A lysine in a surface loop marked the site on the target, a restriction endonuclease from Hyphomicrobiales (possibly one domain of it). Around it lay charged and hydrophobic residues from loops and helices. The binder was an antibody Fv. All structures and effects described here were computed, and none was measured by experiment.

Target sequence: MATEAPPISVDSQFTFEFFGRDALALSDTQNSLQKLVPSIGLLQKVQHRLIQLDDLSWRDFEVLIAEMLEADGYSVELMRGTKDDGVDVVAVKDFGVMGLMKSIWQAKKNHIDRKVGLSTVRELADTRLELKASKAFIVTTSFLTHGALQRVERDKFLLGKVDRDDLDKWIDRTLRSDI

Starting Fv: VH: EVQLVQSGAEVKKPGASVKVSCKASGYTFTDYIIYWVRQAPGQGLEWIGEIDPKDGYTNFNEKFKSRATLTVDTSTSTAYLELSSLRSEDTAVYYCARQGGLEYWGQGTLVTVSS VL: DIQMTQSPSSLSASVGDRVTITCKASQNVNIVLAWFQQKPGKAPKGLIRSATTLQSGVPSRFSGSGSGTDFTLTISSLQPEDFATYYCQQSYGFPYTFGQGTKVEIK

Backbone model:
Amino acid sequence: MATEAPPISVDSQFTFEFFGRDALALSDTQNSLQKLVPSIGLLQKVQHRLIQLDDLSWRDFEVLIAEMLEADGYSVELMRGTKDDGVDVVAVKDFGVMGLMKSIWQAKKNHIDRKVGLSTVRELADTRLELKASKAFIVTTSFLTHGALQRVERDKFLLGKVDRDDLDKWIDRTLRSDI
Amino acid sequence: EVQLVQSGAEVKKPGASVKVSCKASGYTFTDYIIYWVRQAPGQGLEWIGEIDPKDGYTNFNEKFKSRATLTVDTSTSTAYLELSSLRSEDTAVYYCARQGGLEYWGQGTLVTVSS
Amino acid sequence: DIQMTQSPSSLSASVGDRVTITCKASQNVNIVLAWFQQKPGKAPKGLIRSATTLQSGVPSRFSGSGSGTDFTLTISSLQPEDFATYYCQQSYGFPYTFGQGTKVEIK
Repeated sequence: MATEAPPISVDSQFTFEFFGRDALALSDTQNSLQKLVPSIGLLQKVQHRLIQLDDLSWRDFEVLIAEMLEADGYSVELMRGTKDDGVDVVAVKDFGVMGLMKSIWQAKKNHIDRKVGLSTVRELADTRLELKASKAFIVTTSFLTHGALQRVERDKFLLGKVDRDDLDKWIDRTLRSDI
Repeated sequence: EVQLVQSGAEVKKPGASVKVSCKASGYTFTDYIIYWVRQAPGQGLEWIGEIDPKDGYTNFNEKFKSRATLTVDTSTSTAYLELSSLRSEDTAVYYCARQGGLEYWGQGTLVTVSS
Repeated sequence: DIQMTQSPSSLSASVGDRVTITCKASQNVNIVLAWFQQKPGKAPKGLIRSATTLQSGVPSRFSGSGSGTDFTLTISSLQPEDFATYYCQQSYGFPYTFGQGTKVEIK
């Protein structure tokens, strides 16, 4: 069978979590994760100016992020019922001999002048460790404060950011390459 | 309703320090960064710095970094600006303002520095 | 530092006139630009956020446009209560900076 290794604790300190259709069904179905099927439709609507990025609902913003991550070759799960500092998207990619890489994504849909502060980044760093993710990302329709950016750069192999400038580039790249 | 109420006018001599308070109400104090801005008589607006009440993180315009201190007291929802080594050119109205809702400014605190 | 340059520095106009104030950034600030109104002896009041978004309670005769480096505040039909100094402010790049101001006088 596809998951012939026994279900292992995804909380092992030296083991990346297995995050695929079959592995997740066996080990993680009891957790707070809920699967949603991303749709390319939101990405196309934003590209064609039918919807402005700022007009998206919080939920549609999460779906947009999931669509772009799927287009980049990740297996993606949307989270539900998280706290303010919780994980909104989980993305896993198989890098062959490098193994499975789990990333967690926290979405902050803010007014462009409401920047994401240092405390949010610190909470995400703690959550990455708790969930044993390979890397954790803040994605926002705004920007990070100077201190938040410094914190992300300090731990750049474990933390990342996607701000408003990055989002515009990411959307353009995703649509140009294969969708 | 969001309000920012500042302490009263101050008169100081050169070399002294001043501490201006900014009491916030009508919202969750720790959810928003507080800006400090000043305006010398007949002049434009100048950003001094910011403080995040959630964790005390501060960031300053380099012009003020050596003389300005920003603090908060979350139990009273109050932000403070302290400016030391005052000079006559520090005479200005000092404002606090809330990030992300740019219509929420304190009423201003006049600080006059004279011998 | 990102410099914000407003034009004109001052103007006089009649009630009912269309007034246009421009703000130019020395480098890209995306749409992270706000417009403020300040009357003598009062704190500044935010009019526009994110270049184009009208703040609650601000009359619809005020509008903002632009992105990147070139921004405009427009008052479609000037009213006597619009006598004030107007400032743009960028909060895209550190340190945050204001334009030098535009004084609007009513004839």

Heavy- and light-chain residues carry the prefixes H: and L:, and target residues carry none. Numbering is sequential along each chain and follows no antibody scheme. Each mutant was made from, and compared with, the best design so far, termed the incumbent.

The swap H:Asp55→Glu altered a CDR-H2 residue that formed a salt bridge with Arg122 and a hydrogen bond to the Ser119 backbone. Predicted target binding was diminished. The mutant could not be placed reliably on the target. Since the charge was unchanged, the extra methylene may have carried the carboxylate past its partners.

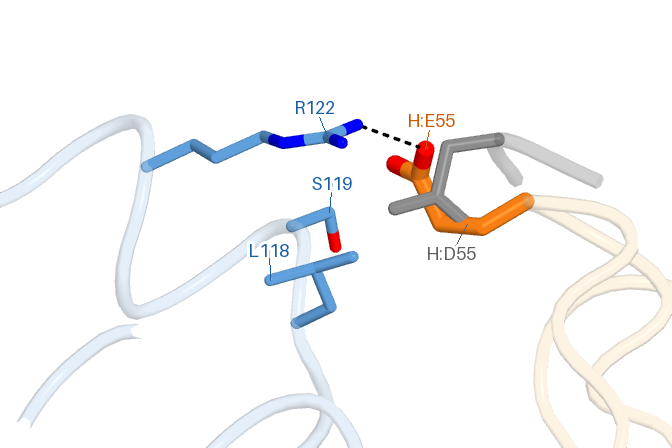
H:Asp55→Glu near Leu118, Ser119 and Arg122, with the old side chain gray, the new one orange and target residues blue. Only one of the repeated predictions is pictured each time, with dashes for its possible hydrogen bonds; the text follows the consensus of the predictions, so the two can differ.

H:Gln99→Asp and H:Glu103→Asp were combined in CDR-H3, where the glutamine grazed Asp113 and Lys115 and the glutamate made no lasting contact. So edited, the Fv was predicted to bind much less strongly, and no dependable complex emerged. A new carboxylate near Asp113 may have been repelled, although this mutant could not separate the two swaps.

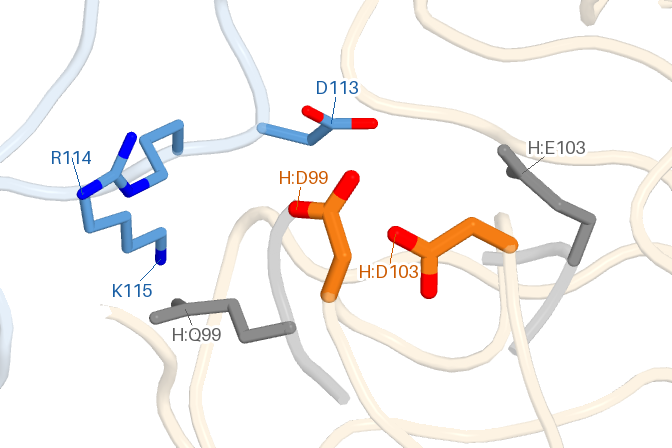
H:Gln99→Asp and H:Glu103→Asp laid onto the incumbent's pose, with Asp113, Arg114 and Lys115.

H:Gly100→Ile added a side chain where CDR-H3 only brushed Asp113. The swap was expected to lower affinity sharply, and the binding mode became uncertain. A branched hydrophobic group may have crowded the charged target loop, or CDR-H3 may have needed a backbone shape that glycine adopts most easily.

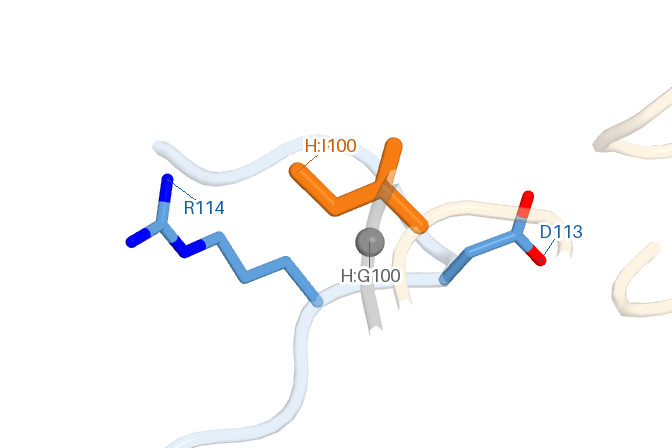
H:Gly100→Ile beside Asp113 and Arg114.

Another mutant paired H:Tyr57→Asp with H:Gln99→Asp. The CDR-H2 tyrosine had rested against Leu118 and Gly147 and hydrogen-bonded to the Gly147 backbone, while the glutamine lay at the margin of Asp113 and Lys115. Predicted binding was greatly diminished, and the new contacts could not be established. The recurrence of H:Gln99→Asp cast suspicion on that swap, without isolating it.

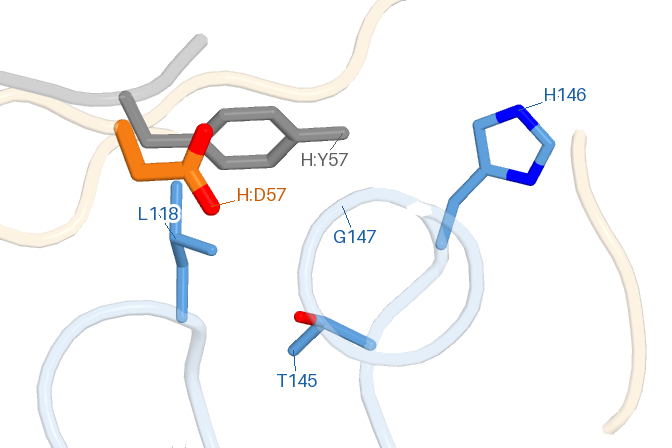
H:Tyr57→Asp laid onto the incumbent's pose, with Leu118, Thr145, His146 and Gly147.

L:Ser50→Lys replaced a small CDR-L2 residue in glancing contact with Ile112 and Asp113. With this swap, the Fv was predicted to bind far less strongly. Although lysine might in principle have paired with Asp113, no convincing arrangement was found. Its length, or a second positive charge next to L:Arg49, may have been hard to accommodate.

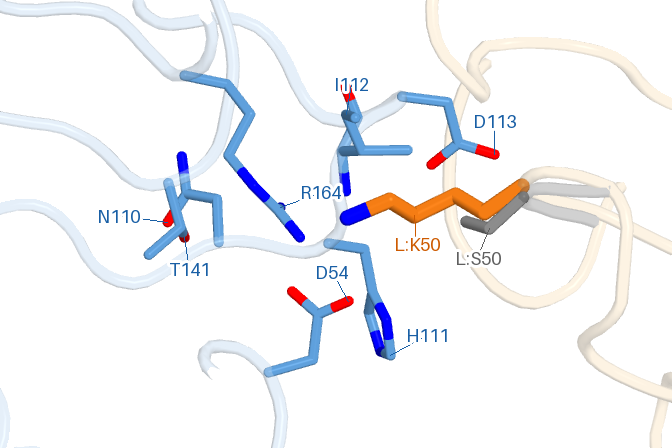
L:Ser50→Lys laid onto the incumbent's pose, with target residues including His111, Ile112, Asp113 and Arg164.

H:Tyr57→Phe removed only the hydroxyl from the residue that lay on Leu118 and bonded to the Gly147 backbone. The swap was expected to lower affinity greatly, and the complex was poorly defined. A large ring with no polar group may have suited this spot badly, but the result did not establish that the tyrosine's hydrogen bond was indispensable.

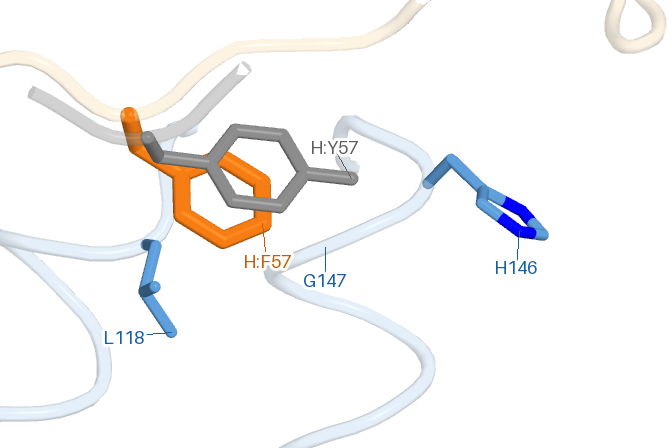
H:Tyr57→Phe near Leu118, His146 and Gly147.

In mutant L:Asn30→Leu, the altered CDR-L1 residue had leaned on Phe143 and hydrogen-bonded to Asp165. Modelled binding was severely diminished, with no trustworthy placement on the target. Leucine is close to asparagine in size but has no side-chain donor, so it probably left the Asp165 carboxylate facing a nonpolar group.

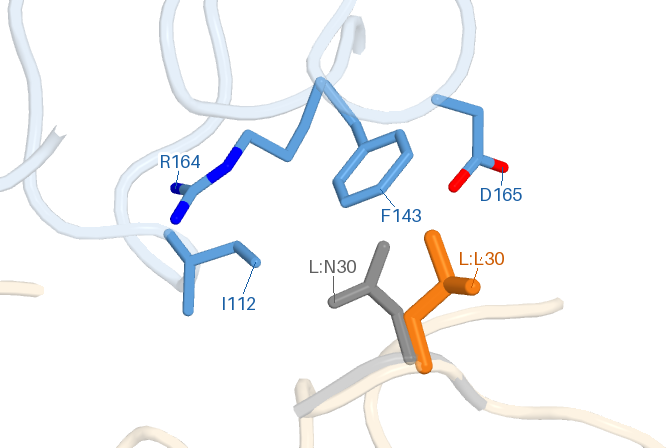
L:Asn30→Leu laid onto the incumbent's pose, with Ile112, Phe143, Arg164 and Asp165.

L:Arg49→His changed a framework residue that lay against His111 and formed a salt bridge with Asp113. The edited Fv was predicted to bind less strongly. Histidine scarcely reached either partner, and the like charges of H:Glu103 and Asp113 now sat close together. H:Tyr57 traded Leu118 for His146, H:Lys54 left Ser119, and L:Val32 left Asp113. The shorter, mostly neutral histidine apparently could not offset the charge of Asp113 as arginine had.

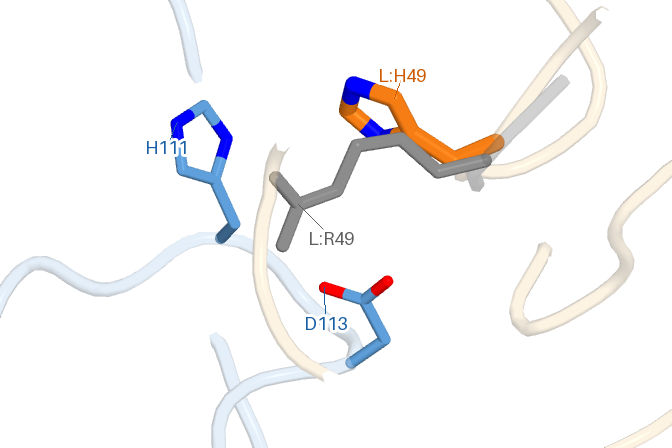
L:Arg49→His opposite His111 and Asp113.

L:Val32→Ile enlarged a CDR-L1 residue nestled among Ile112, Asp113 and Phe143. The swap was expected to lower affinity substantially, and it left the docking ambiguous. Because both side chains are hydrophobic and β-branched, the likeliest cause was a space too tight for one more carbon.

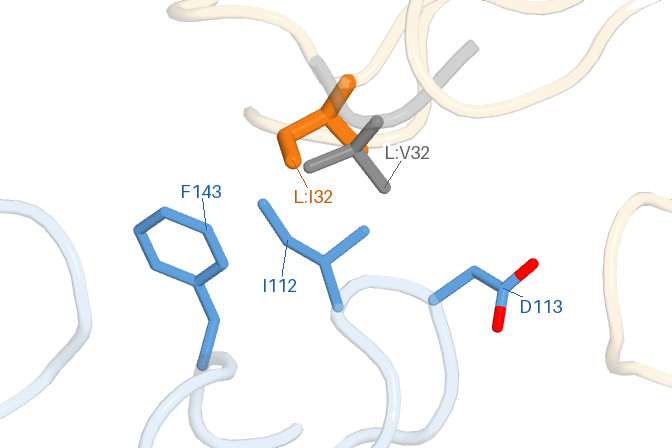
L:Val32→Ile among Ile112, Asp113 and Phe143.

Mutant L:Asn30→Asp with L:Tyr96→Asp changed both the asparagine that met Phe143 and Asp165 and a CDR-L3 tyrosine that skimmed Lys115. Predicted binding was greatly diminished, and no reliable contacts could be assigned. Aspartate at L:30 would have replaced a hydrogen-bond donor with a charge that repels Asp165, but the loss of the ring at L:96 could also have contributed.

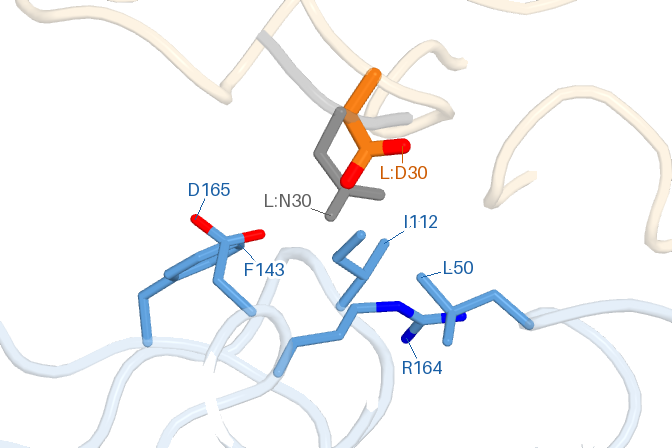
L:Asn30→Asp with Ile112, Phe143, Arg164 and Asp165 among the nearby target residues.

H:Gly100→Asn put a polar side chain on the glycine at the edge of Asp113. This Fv was predicted to bind much less strongly and did not settle into a credible complex. As asparagine and isoleucine fared alike, limited room or backbone geometry seemed a better explanation than polarity.

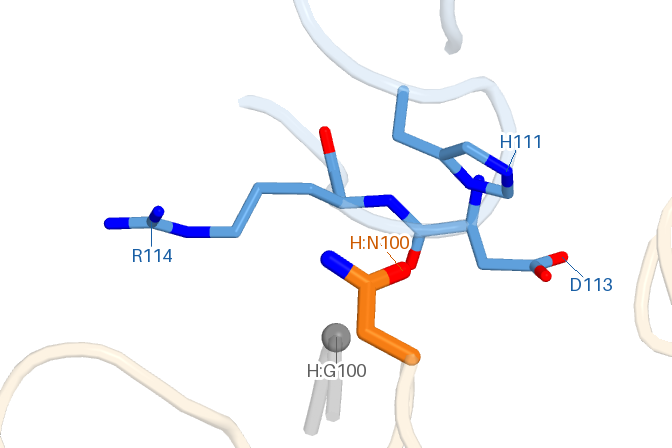
H:Gly100→Asn near His111, Asp113 and Arg114.

L:Asn30→Tyr placed an aromatic ring where the amide had contacted Phe143 and Asp165. The swap was expected to lower affinity steeply, and the orientation of the Fv was left unresolved. Tyrosine can donate a hydrogen bond, but from much farther out. Together, the swaps at L:30 suggested a need for a short, neutral donor.

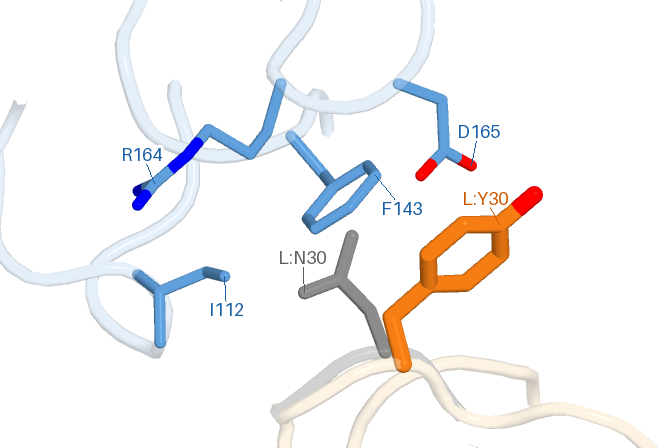
L:Asn30→Tyr laid onto the incumbent's pose, with Ile112, Phe143, Arg164 and Asp165.

H:Tyr57→Asp was then paired with H:Glu103→Asp, replacing the tyrosine on Leu118 and Gly147 and a glutamate with no persistent target contact. Predicted binding was enhanced, and this mutant displaced the starting design as the incumbent. H:Asp57 still touched Leu118, H:Asn59 took up a hydrogen bond to the Gly147 backbone, and H:Asp103 stayed clear of the target. L:Val32 lost contact with Asp113, and L:Tyr92 lost its backbone hydrogen bond to Lys115.

A smaller residue at H:57 may have let H:Asn59 reach Gly147, which the phenylalanine ring might have obstructed. Neither swap could be credited alone. Each had fared poorly alongside H:Gln99→Asp, however, which strengthened the case against an acid at H:99.

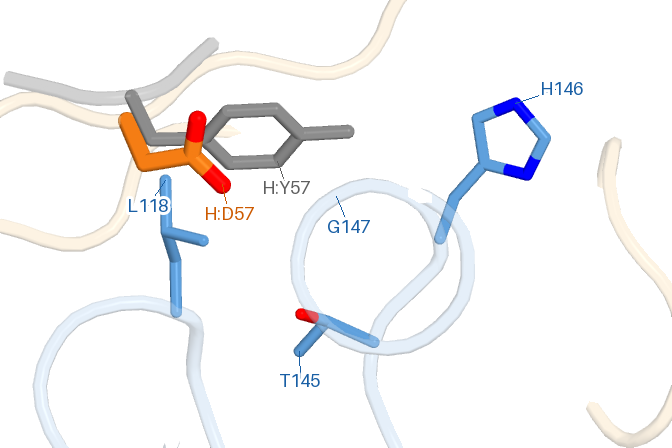
H:Tyr57→Asp near Leu118, Thr145, His146 and Gly147.

L:Thr53→Ser, made on that double mutant, trimmed a methyl group from a CDR-L2 residue that had no regular contact with the target. The resulting Fv was predicted to bind more strongly and became the incumbent. The serine also stayed off the target, but L:Val32 regained Asp113 and the L:Tyr92 backbone again bonded to Lys115. The effect was presumably indirect, and the contacts did not reveal how it arose.

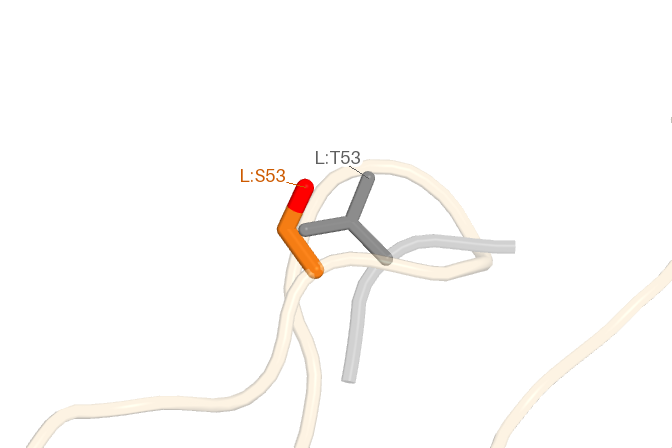
L:Thr53→Ser, with no target residue close enough to be drawn.

L:Pro95→Thr was added to this incumbent at a CDR-L3 position that likewise lacked a stable target contact. The swap was expected to raise affinity and was retained. Threonine itself did not engage the target, but the L:Gly93 backbone gained a hydrogen bond to Lys115 and L:Phe94 came to rest on Thr145. H:Asn59 switched its hydrogen bond from Gly147 to His146, while L:Tyr96 gave up the hydrogen bond and packing it had by then formed with Lys115. Removing the proline ring probably allowed the loop to reshape against the target.

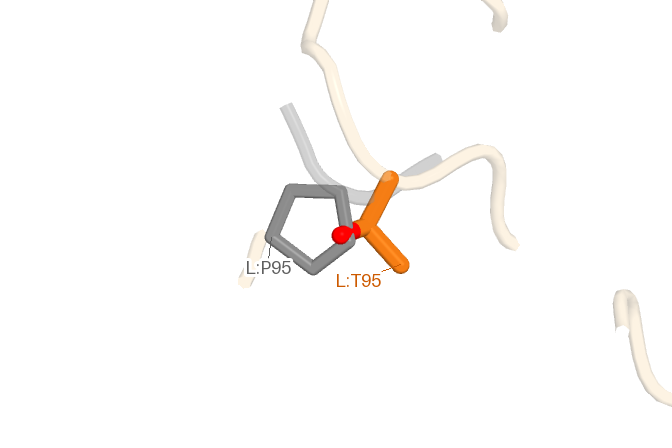
L:Pro95→Thr, with no target residue within drawing range.

The best design overall thus carried H:Tyr57→Asp, H:Glu103→Asp, L:Thr53→Ser and L:Pro95→Thr. It was predicted to bind far better than the starting Fv, through a confidently modelled interface.

Final Fv: VH: EVQLVQSGAEVKKPGASVKVSCKASGYTFTDYIIYWVRQAPGQGLEWIGEIDPKDGDTNFNEKFKSRATLTVDTSTSTAYLELSSLRSEDTAVYYCARQGGLDYWGQGTLVTVSS VL: DIQMTQSPSSLSASVGDRVTITCKASQNVNIVLAWFQQKPGKAPKGLIRSATSLQSGVPSRFSGSGSGTDFTLTISSLQPEDFATYYCQQSYGFTYTFGQGTKVEIK

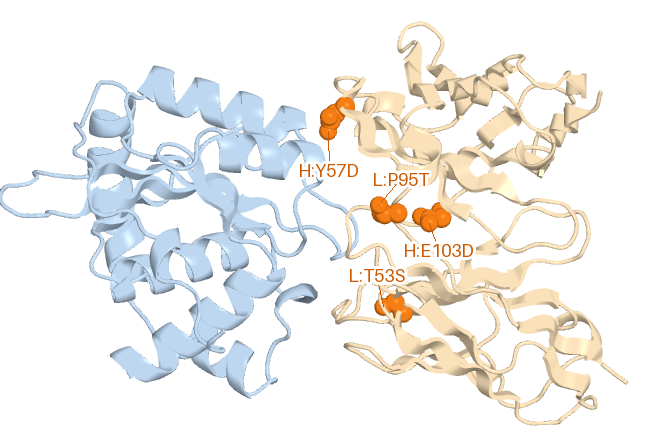
The final complex, with the target pale blue, the Fv pale orange and side chains that differ from the start as orange spheres.

The predictions favored a binder that met the charged target loop largely with its backbone: L:Ser91, L:Tyr92 and L:Gly93 bonded to Lys115, and H:Asp31 to Arg114, on which H:Tyr32 also rested. Asp113 was best served by a long cation at L:49, and Asp165 by neutral donors, a short amide at L:30 together with L:Tyr92. Hydrophobic contact came from L:Ile31 on Ile112, a snug valine at L:32 against Ile112 and Phe143, and L:Phe94 on Thr145, His146 and Leu149. In CDR-H2, short polar residues were favored: H:Asp55 at Ser119 (its Arg122 salt bridge was absent from the final model), H:Asn59 at His146 and, in combination with H:Asp103, H:Asp57 at Leu118.

The predictions argued against longer side chains at H:55, H:100, L:30, L:32 and L:50, against leucine at L:30, histidine at L:49 and phenylalanine at H:57, and, less certainly, against acids at H:99 and L:30. They favored keeping the close polar contacts and adjusting loop positions just outside the interface, such as L:53 and L:95.